Mutating an antibody Fv against a bacterial BrnT family toxin

The target, a BrnT family toxin: MYKLKFEWDERKARVNEQKHGVSFTEAETVFYDENARLLYDAEHSSEEDRYIMLGMSDSLLLLVVCHVYKEDEETIRIFSARRANKREQQQYKSFLL

The starting Fv, with heavy (HC) and light (LC) chains each numbered sequentially: VH: EVQLVQSGAEVKKPGESLKISCKGSGYNFAEHSIAWVRQMPGKGLEWMGMIKPGKSNTRYSPSFQGQVTISADKSITTAYLQWSSLKASDTAMYYCARKEPTFFSAELYWGQGTLVTVSS VL: DIVMTQTPLSSPVTLGQPASISCRSSQSRSKPPFKMEVSWLQQRPGQPPRLLIYKVSNRASGVPDRFSGSGAGTDFTLKISRVEAEDVGVYYCMQDLFRPFTFGGGTKVEIK

Computed backbone of the complex, before any changes:
Amino acid sequence: MYKLKFEWDERKARVNEQKHGVSFTEAETVFYDENARLLYDAEHSSEEDRYIMLGMSDSLLLLVVCHVYKEDEETIRIFSARRANKREQQQYKSFLL
Amino acid sequence: EVQLVQSGAEVKKPGESLKISCKGSGYNFAEHSIAWVRQMPGKGLEWMGMIKPGKSNTRYSPSFQGQVTISADKSITTAYLQWSSLKASDTAMYYCARKEPTFFSAELYWGQGTLVTVSS
Amino acid sequence: DIVMTQTPLSSPVTLGQPASISCRSSQSRSKPPFKMEVSWLQQRPGQPPRLLIYKVSNRASGVPDRFSGSGAGTDFTLKISRVEAEDVGVYYCMQDLFRPFTFGGGTKVEIK
């Protein structure tokens, strides 16, 4: 059983929760969804490789979680999280087939 | 319609420089990454690196870091792959490619390829 | 680097018979957690590659339904239910999730 390490800027977490209604604590639970899909974010990757996770939280919310992997490759830094829109929900369902 | 049109075939000698091009059309060139892929004669495909032209952000495969330069000129919607000093082992087909990596679909557009032959 | 291992290297097939191509990805130790997703490319003789299958099992636009992809974990398969003459070429699996992006070594499908 692996245990992931998460970090974030607390001010960004508060702003994100006010804006999107999603805490980063809930967002981290998406990383344990066996059906989650990871996307390399080539468009926003510059100095560091950025990724997007589409997955189900412990509260059964489908979320889009923007993150990076730290240099130890076991720590995940979350910098935004929001609820999936209708098209993203349809995409998630298609992965389950 | 998205199109990637590459420059023509090149015959070169070892030690010469070379810059080949990939002109993109039918999309916002500056906002999408273009990759370069090598295919040596009779061999498979190798990802060399990529660039996002709007920010000139270039990323290389470790195998190609320091061996080639990837660049772009957004004013003429063109990406480049260049060598300062060619080797015979650089003989290959070179493709540019643009991937649309989204959750909704994966569009993958390829240039027609540029054959580079390096021989004495 | 994620190594993509394809088998067989060559698949001679009688017209109208099925072909099956396997691809296995190595496990990345540096980017947890992940679920590997592969794409399949077709390269007809003298042509650039084209996308056949993305995200394991989805056919790209214009790809006939005789092509199908499947797999989970690190093991993936491309199947052609009935091989036609136009299917001759080299097939590659590909991952573009973790840099450097990598391809399988290719499988040549040919008519015997």

The structures and binding effects described here are all computed predictions, and none is an experimental measurement.

1. With HC Glu31His and HC His32Tyr applied, binding to the target is presumably reduced. Both original CDR-H1 residues only graze the target's Glu43. The variant has no reliable pose, and such marginal contacts do not explain the loss. The starting design stays.

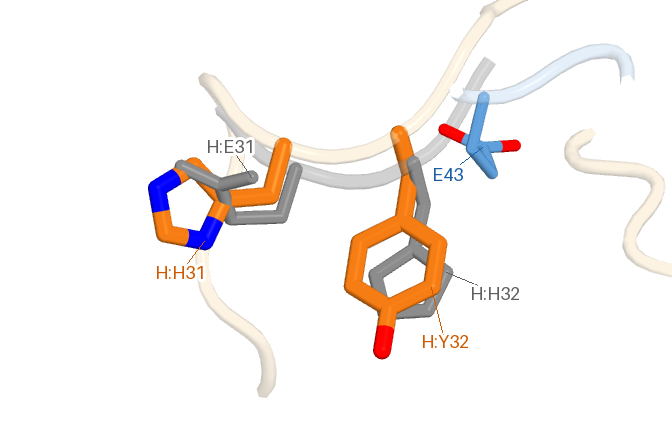
HC Glu31His and HC His32Tyr beside target Glu43, with old side chains in gray, new ones in orange and target residues in blue. These views use one predicted model apiece and draw its polar contacts as dashes; a bond that most other predictions lack is treated as absent in the text.

2. For HC His32Ser with LC Ser30Ile, the prediction is worse binding. LC Ser30, in CDR-L1, lies against the target's Glu73 and hydrogen-bonds to it, which an isoleucine side chain cannot do. That may contribute, but the variant cannot be placed with confidence and HC His32 changes too.

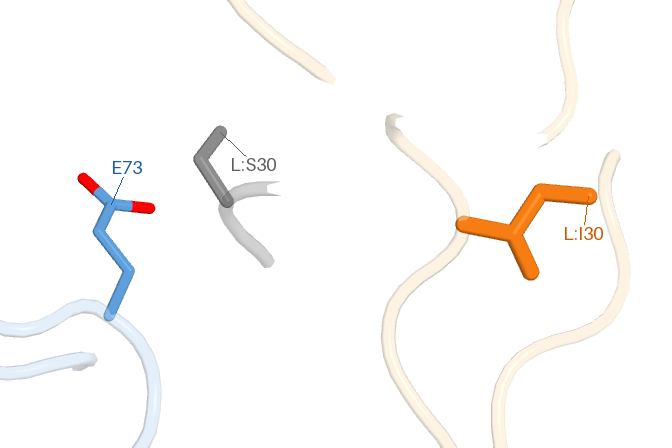
LC Ser30Ile near target Glu73, with the variant laid onto the earlier design's pose.

3. With HC Phe103Val and LC Leu97Phe, predicted binding weakens. HC Phe103 reaches from CDR-H3 to the target's Arg37, Leu39, Ile52, Leu54 and Gln91, while LC Leu97 in CDR-L3 covers target Leu38 and Leu39. Valine is probably a poor substitute for a ring on this largely hydrophobic patch, though there is no dependable new pose to inspect.

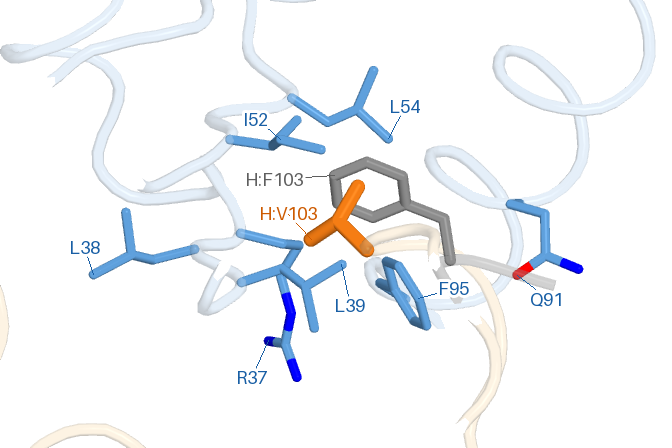
HC Phe103Val among target Arg37, Leu38, Leu39, Ile52, Leu54, Gln91 and Phe95.

4. Introduced into the binder, LC Pro32Gln and LC Glu37Trp compromise the modelled affinity. In CDR-L1, the proline only brushes target Leu4, Tyr69 and Ile76, but the glutamate forms a salt bridge with target Arg37. Tryptophan cannot supply that charge, and glutamine may loosen the loop. Both are inferences, since the variant's position is uncertain.

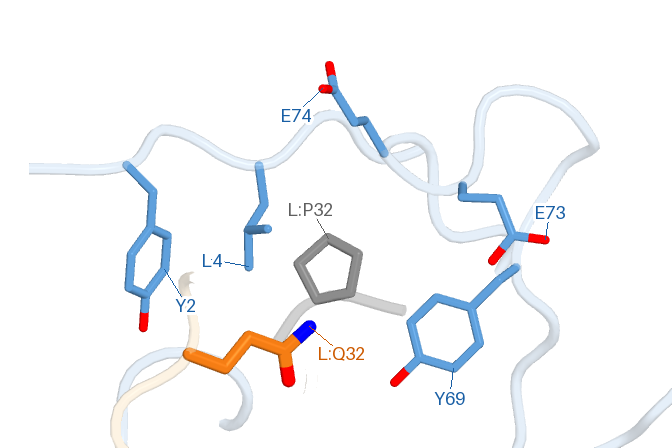
LC Pro32Gln near target Tyr2, Leu4, Tyr69 and Glu73, with the variant laid onto the earlier design's pose.

5. What HC Ser33Thr with LC Ser57Phe does to predicted binding, relative to the best design so far, is essentially nothing. The threonine, a methyl group larger, turns a glancing CDR-H1 contact with target Ala42 into packing. LC position 57, in CDR-L2, has no lasting contact either way. Elsewhere, target Leu38 trades LC Leu97 and LC Phe98 for LC Lys31 and LC Phe34. Neither mutation is kept.

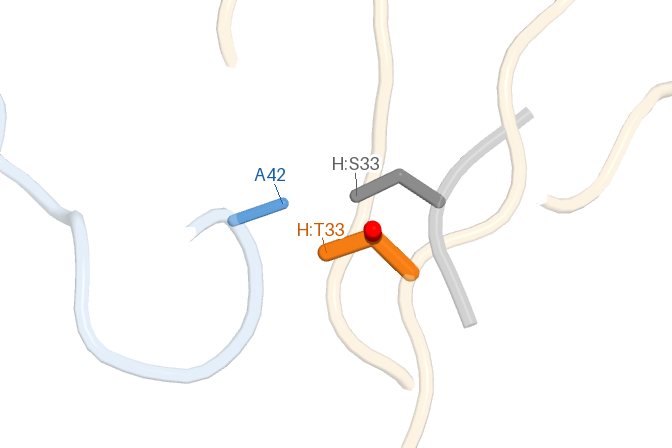
HC Ser33Thr beside target Ala42.

6. With HC Asn57Lys and LC Lys31Trp applied, binding is presumably maintained. In CDR-H2, HC position 57 exchanges packing on target Ser46 for a salt bridge with target Glu47. In CDR-L1, the tryptophan keeps the target's Tyr69, gives up Tyr51 and reaches Leu4 and Glu73. The new contacts look attractive but may only replace what is lost, and the starting design remains the best so far.

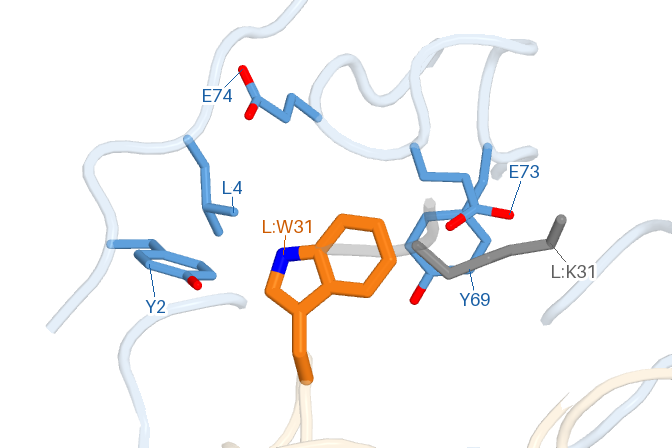
LC Lys31Trp near target Leu4, Tyr69 and Glu73, with the old binder laid onto the new pose.

7. For HC Glu31Arg with LC Ser57Gly, the computed result is worse binding. The first mutation reverses a charge at the fringe of target Glu43, and the second removes a side chain with no stable target contact. No trustworthy pose emerges, and the old contacts leave this result unexplained.

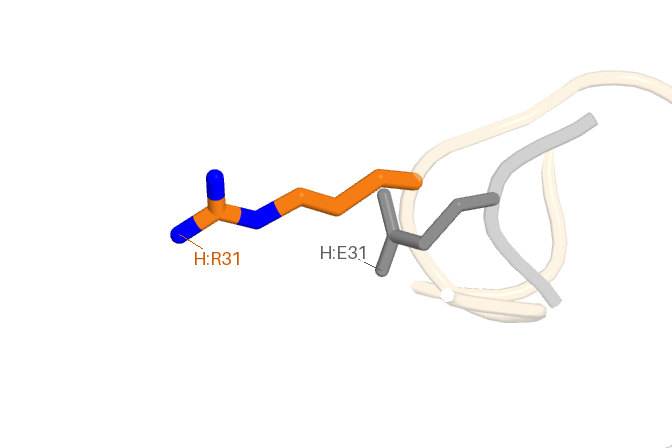
HC Glu31Arg, with no target residue close enough to be drawn.

8. With HC Pro101Glu and LC Lys31Tyr, predicted binding improves greatly. In CDR-H3, the glutamate packs against target Leu39, which the proline hardly reaches. The tyrosine keeps the lysine's contact with target Tyr69 but not with Tyr51. CDR-H2 also resettles, giving up some old contacts as HC Lys55 gains a salt bridge to target Glu43, HC Lys52 meets target Ala42 and HC Asn57 hydrogen-bonds to that alanine's backbone. Releasing the proline's constraint may help the loops seat, and aromatic packing may suit target Tyr69, but neither effect is isolated. Both mutations go forward.

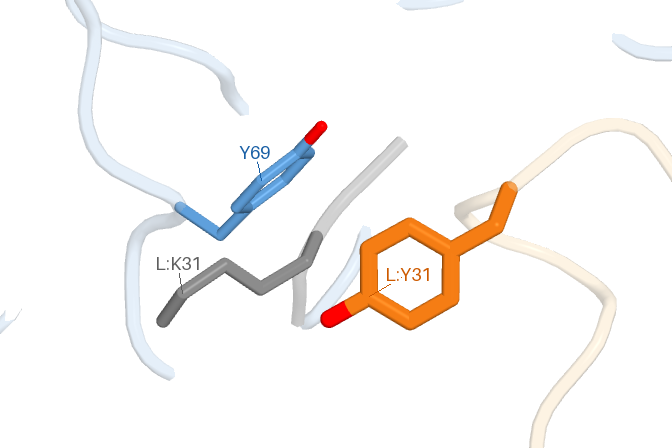
LC Lys31Tyr beside target Tyr69, with the old binder laid onto the new pose.

9. Introduced into this new best design, HC Glu101Gln and LC Ser30Leu lower the expected affinity. Glutamine still rests on target Leu39, but the leucine loses the serine's hydrogen bond to the backbone of target Glu73 and finds no steady partner. The pose shifts, undoing the CDR-H2 gains of round 8. Either mutation could be responsible.

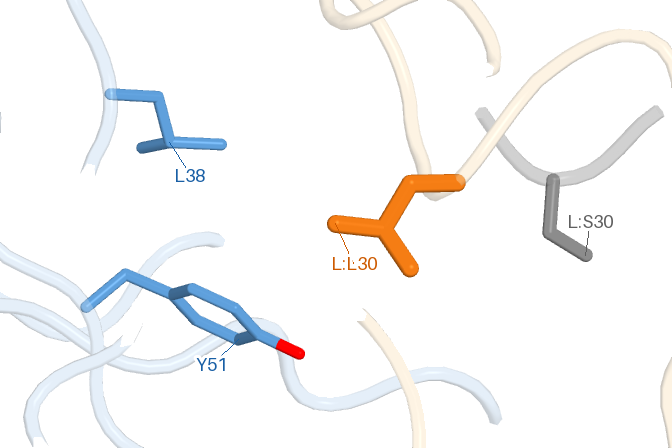
LC Ser30Leu with target Leu38 and Tyr51, the old binder laid onto the new pose.

10. Relative to the best design so far, LC Phe34Asn with LC Leu97Tyr sharply reduces modelled binding. The asparagine drops a CDR-L1 contact with target Glu34. The tyrosine actually gains contacts, spreading over the target's Leu38, Leu39 and Tyr40 and hydrogen-bonding to the Leu38 backbone. But the Fv moves, and HC Lys52 and HC Lys55 lose their salt bridges to target Glu43. The local gain seems to be outweighed by losses elsewhere.

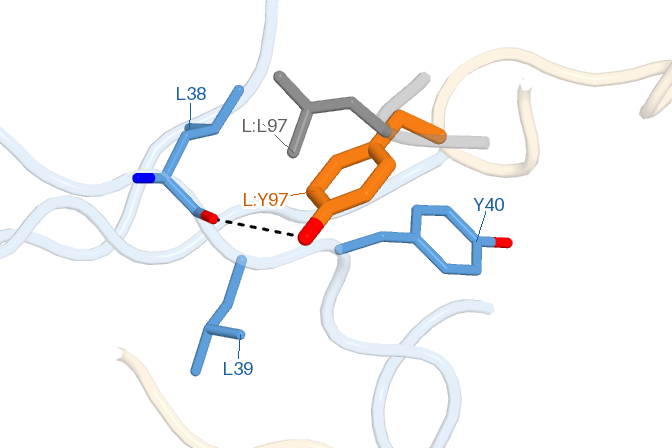
LC Leu97Tyr beside target Leu38, Leu39 and Tyr40.

11. With HC Phe104Leu and LC Glu37Phe applied, binding is presumably much reduced. In CDR-H3, HC Phe104 spans the target's Arg37 and Leu54 and its helical Gln91, Tyr92 and Phe95; leucine retains only Gln91 and Phe95. The new LC phenylalanine finds target Leu38 but forfeits the salt bridge to Arg37, and the pose shifts. Both mutations take a partner from that arginine, which may account for the size of the loss.

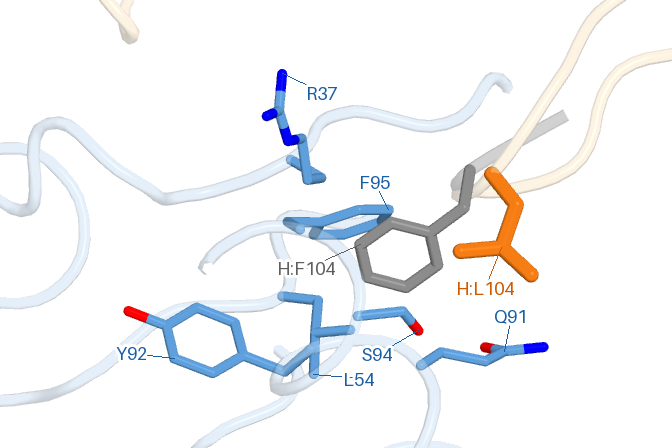
HC Phe104Leu among target Arg37, Leu54, Gln91, Tyr92 and Phe95.

12. For HC Arg59Ser with LC Arg29Lys, the prediction is weaker binding. HC Arg59, in CDR-H2, is well matched to an acidic target loop: it hydrogen-bonds to the backbone of Ser46 and Glu47, lies along Glu48 and pairs with Asp49. Serine merely skims target Ser46. In CDR-L1, lysine keeps the charge of LC Arg29 yet loses its salt bridge with target Glu74, so reach may matter as well as charge.

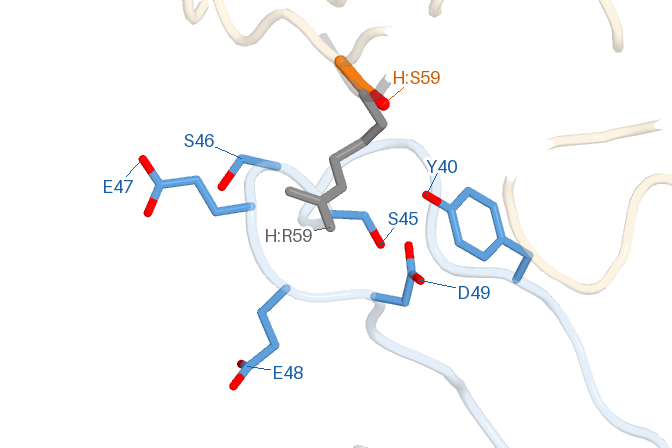
HC Arg59Ser beside target Tyr40 and the loop from Ser45 to Asp49.

13. With HC Phe103Leu and LC Arg99Ile, computed binding weakens severely. Leucine holds on to the target's Leu39, Ile52 and Leu54, but contact with Arg37 and Leu38 goes, including a backbone hydrogen bond to Arg37. In CDR-L3, isoleucine keeps target Tyr40 while losing Asp49 and a backbone hydrogen bond to Tyr51. The salt bridge from HC Lys55 to target Glu43 also breaks. Hydrophobicity alone appears insufficient for this pair of sites.

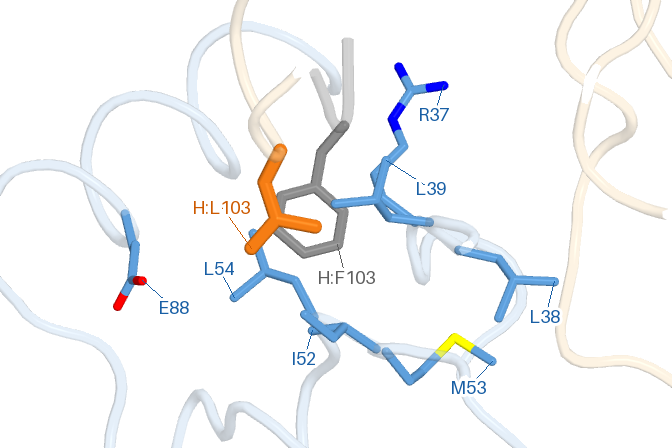
HC Phe103Leu among target Arg37, Leu38, Leu39, Ile52 and Leu54.

14. Introduced together, HC Lys55Asn and LC Tyr31Arg give a poorer predicted affinity. The arginine stays on target Tyr69 and adds a salt bridge with target Glu73. The shorter, neutral asparagine lets go of target Glu43, however, and HC Lys52 loses its own salt bridge there. The new charge pair apparently does not make up for the loosened CDR-H2, the missing ring, or both.

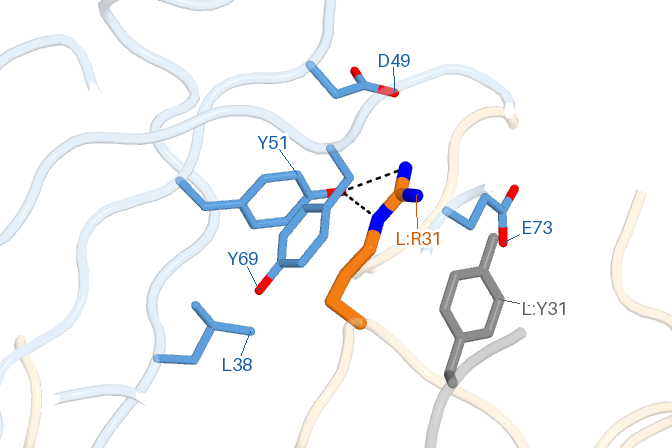
LC Tyr31Arg with target Tyr51, Tyr69 and Glu73, the old binder laid onto the new pose.

15. What HC Glu31Asp with HC Lys52Tyr does to modelled binding, relative to the best design so far, is improve it. Neither acid at HC position 31 holds a steady contact. The tyrosine gives up the lysine's salt bridge but packs against both target Ala42 and Glu43, while HC Lys55 still supplies the countercharge. HC Asn57 gains packing on target Ser46 as HC Arg59 loses its hydrogen bond there. The contacts point to the tyrosine, although it is not tested alone. Both mutations go forward.

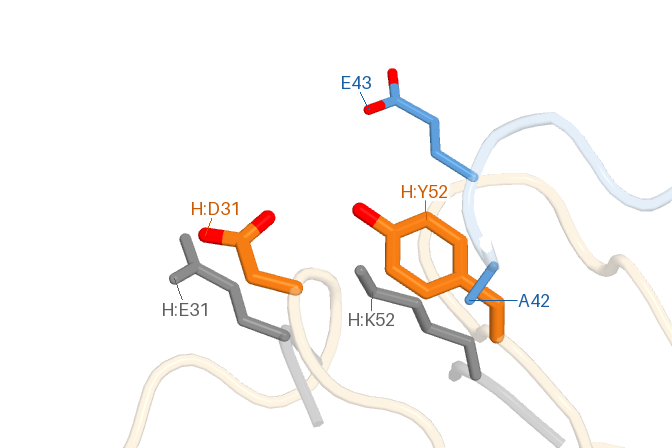
HC Lys52Tyr and HC Glu31Asp with target Ala42 and Glu43.

16. With HC Thr102Tyr and LC Phe34His applied, binding is presumably reduced. HC position 102, in CDR-H3, only grazes target Leu39 with either side chain. LC Phe34 lies against target Tyr32 and Glu34, whereas histidine leaves both and scarcely reaches Leu38. LC Phe98 also slips off target Tyr69. As with asparagine in round 10, a more polar residue at LC position 34 seems to pack less well.

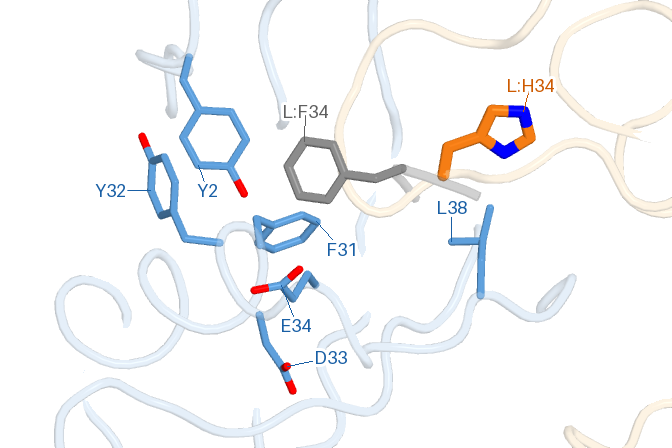
LC Phe34His near target Phe31, Tyr32, Glu34 and Leu38.

17. For HC Thr102Ser with LC Ser30Met, the prediction is no real difference. The HC serine remains at the edge of target Leu39. Methionine replaces a hydrogen bond to the backbone of target Glu73 with packing on that residue and Tyr69. This may be an even trade, one that leucine fails to make in round 9. Neither mutation is kept.

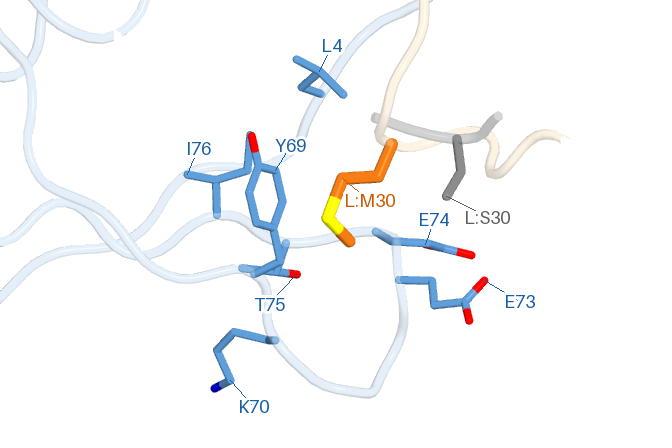
LC Ser30Met near target Leu4, Tyr69, Glu73 and Ile76.

18. With HC Phe103Ile and LC Glu37Pro, expected binding weakens. In a shifted pose, isoleucine lies along the target's Leu38, Leu39, Tyr40 and Tyr51, with a main-chain hydrogen bond to Leu38, but abandons Arg37, Ile52 and Leu54. Proline removes the salt bridge to target Arg37, and HC Lys55 loses its bridge to target Glu43. The new contacts seem not to compensate.

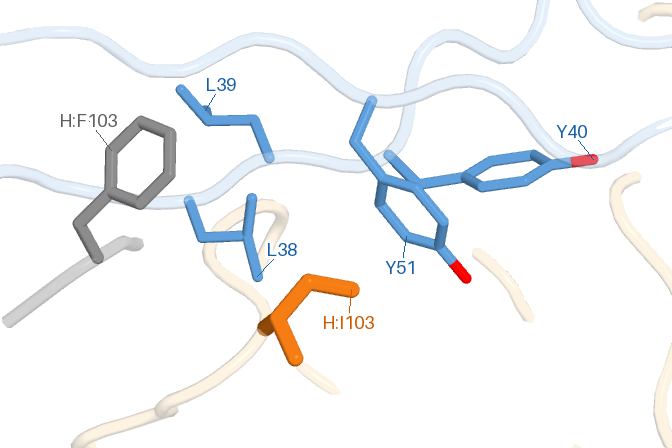
HC Phe103Ile with target Leu38, Leu39, Tyr40 and Tyr51, the old binder laid onto the new pose.

The best design overall comes from round 15 and carries HC Glu31Asp, HC Lys52Tyr, HC Pro101Glu and LC Lys31Tyr. It is predicted to bind far better than the start, with moderate confidence in the modelled interface.

Its sequence: VH: EVQLVQSGAEVKKPGESLKISCKGSGYNFADHSIAWVRQMPGKGLEWMGMIYPGKSNTRYSPSFQGQVTISADKSITTAYLQWSSLKASDTAMYYCARKEETFFSAELYWGQGTLVTVSS VL: DIVMTQTPLSSPVTLGQPASISCRSSQSRSYPPFKMEVSWLQQRPGQPPRLLIYKVSNRASGVPDRFSGSGAGTDFTLKISRVEAEDVGVYYCMQDLFRPFTFGGGTKVEIK

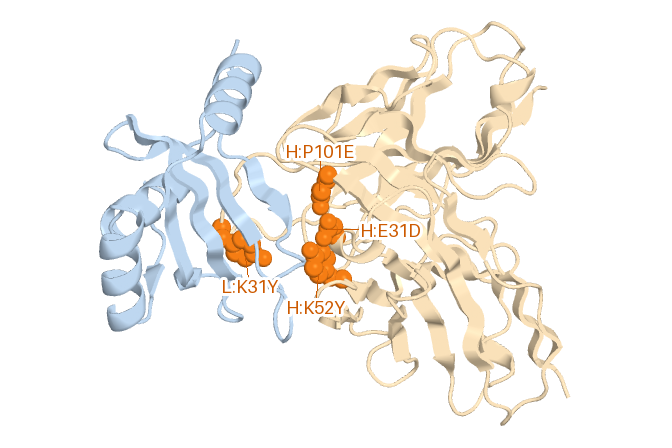
The whole final complex, with the target in pale blue, the binder in pale orange and the side chains that differ from the start as orange spheres.

Against this target, the predictions favor an aromatic core flanked by matched charges. HC Phe103 and HC Phe104 cover the target's strands around Arg37, Leu39, Ile52 and Leu54 and its helix from Gln91 to Phe95, while LC Glu37 pairs with target Arg37. Alongside, HC Met50, LC Leu97, LC Phe98 and LC Arg99 provide packing around target Leu38 and Tyr40.

For the target's acidic loop from Ala42 to Asp49, they favor long, positive side chains at HC positions 55 and 59, hydrogen bonding from HC Asn57 and a ring at HC position 52. They also favor HC Glu101 together with LC Tyr31, which meet target Leu39 and Tyr69 respectively, and a hydrophobic ring at LC position 34.

They disfavor aliphatic replacements for the CDR-H3 phenylalanines, loss of the acid at LC position 37, and short, neutral residues at HC positions 55 and 59. Because every round changes a pair of residues, these single-position preferences are inferences, best supported where losses recur, as at HC Phe103 and LC Glu37. Extra contacts at one site bring no predicted benefit in the variants where CDR-H2 also loses its salt bridges to target Glu43.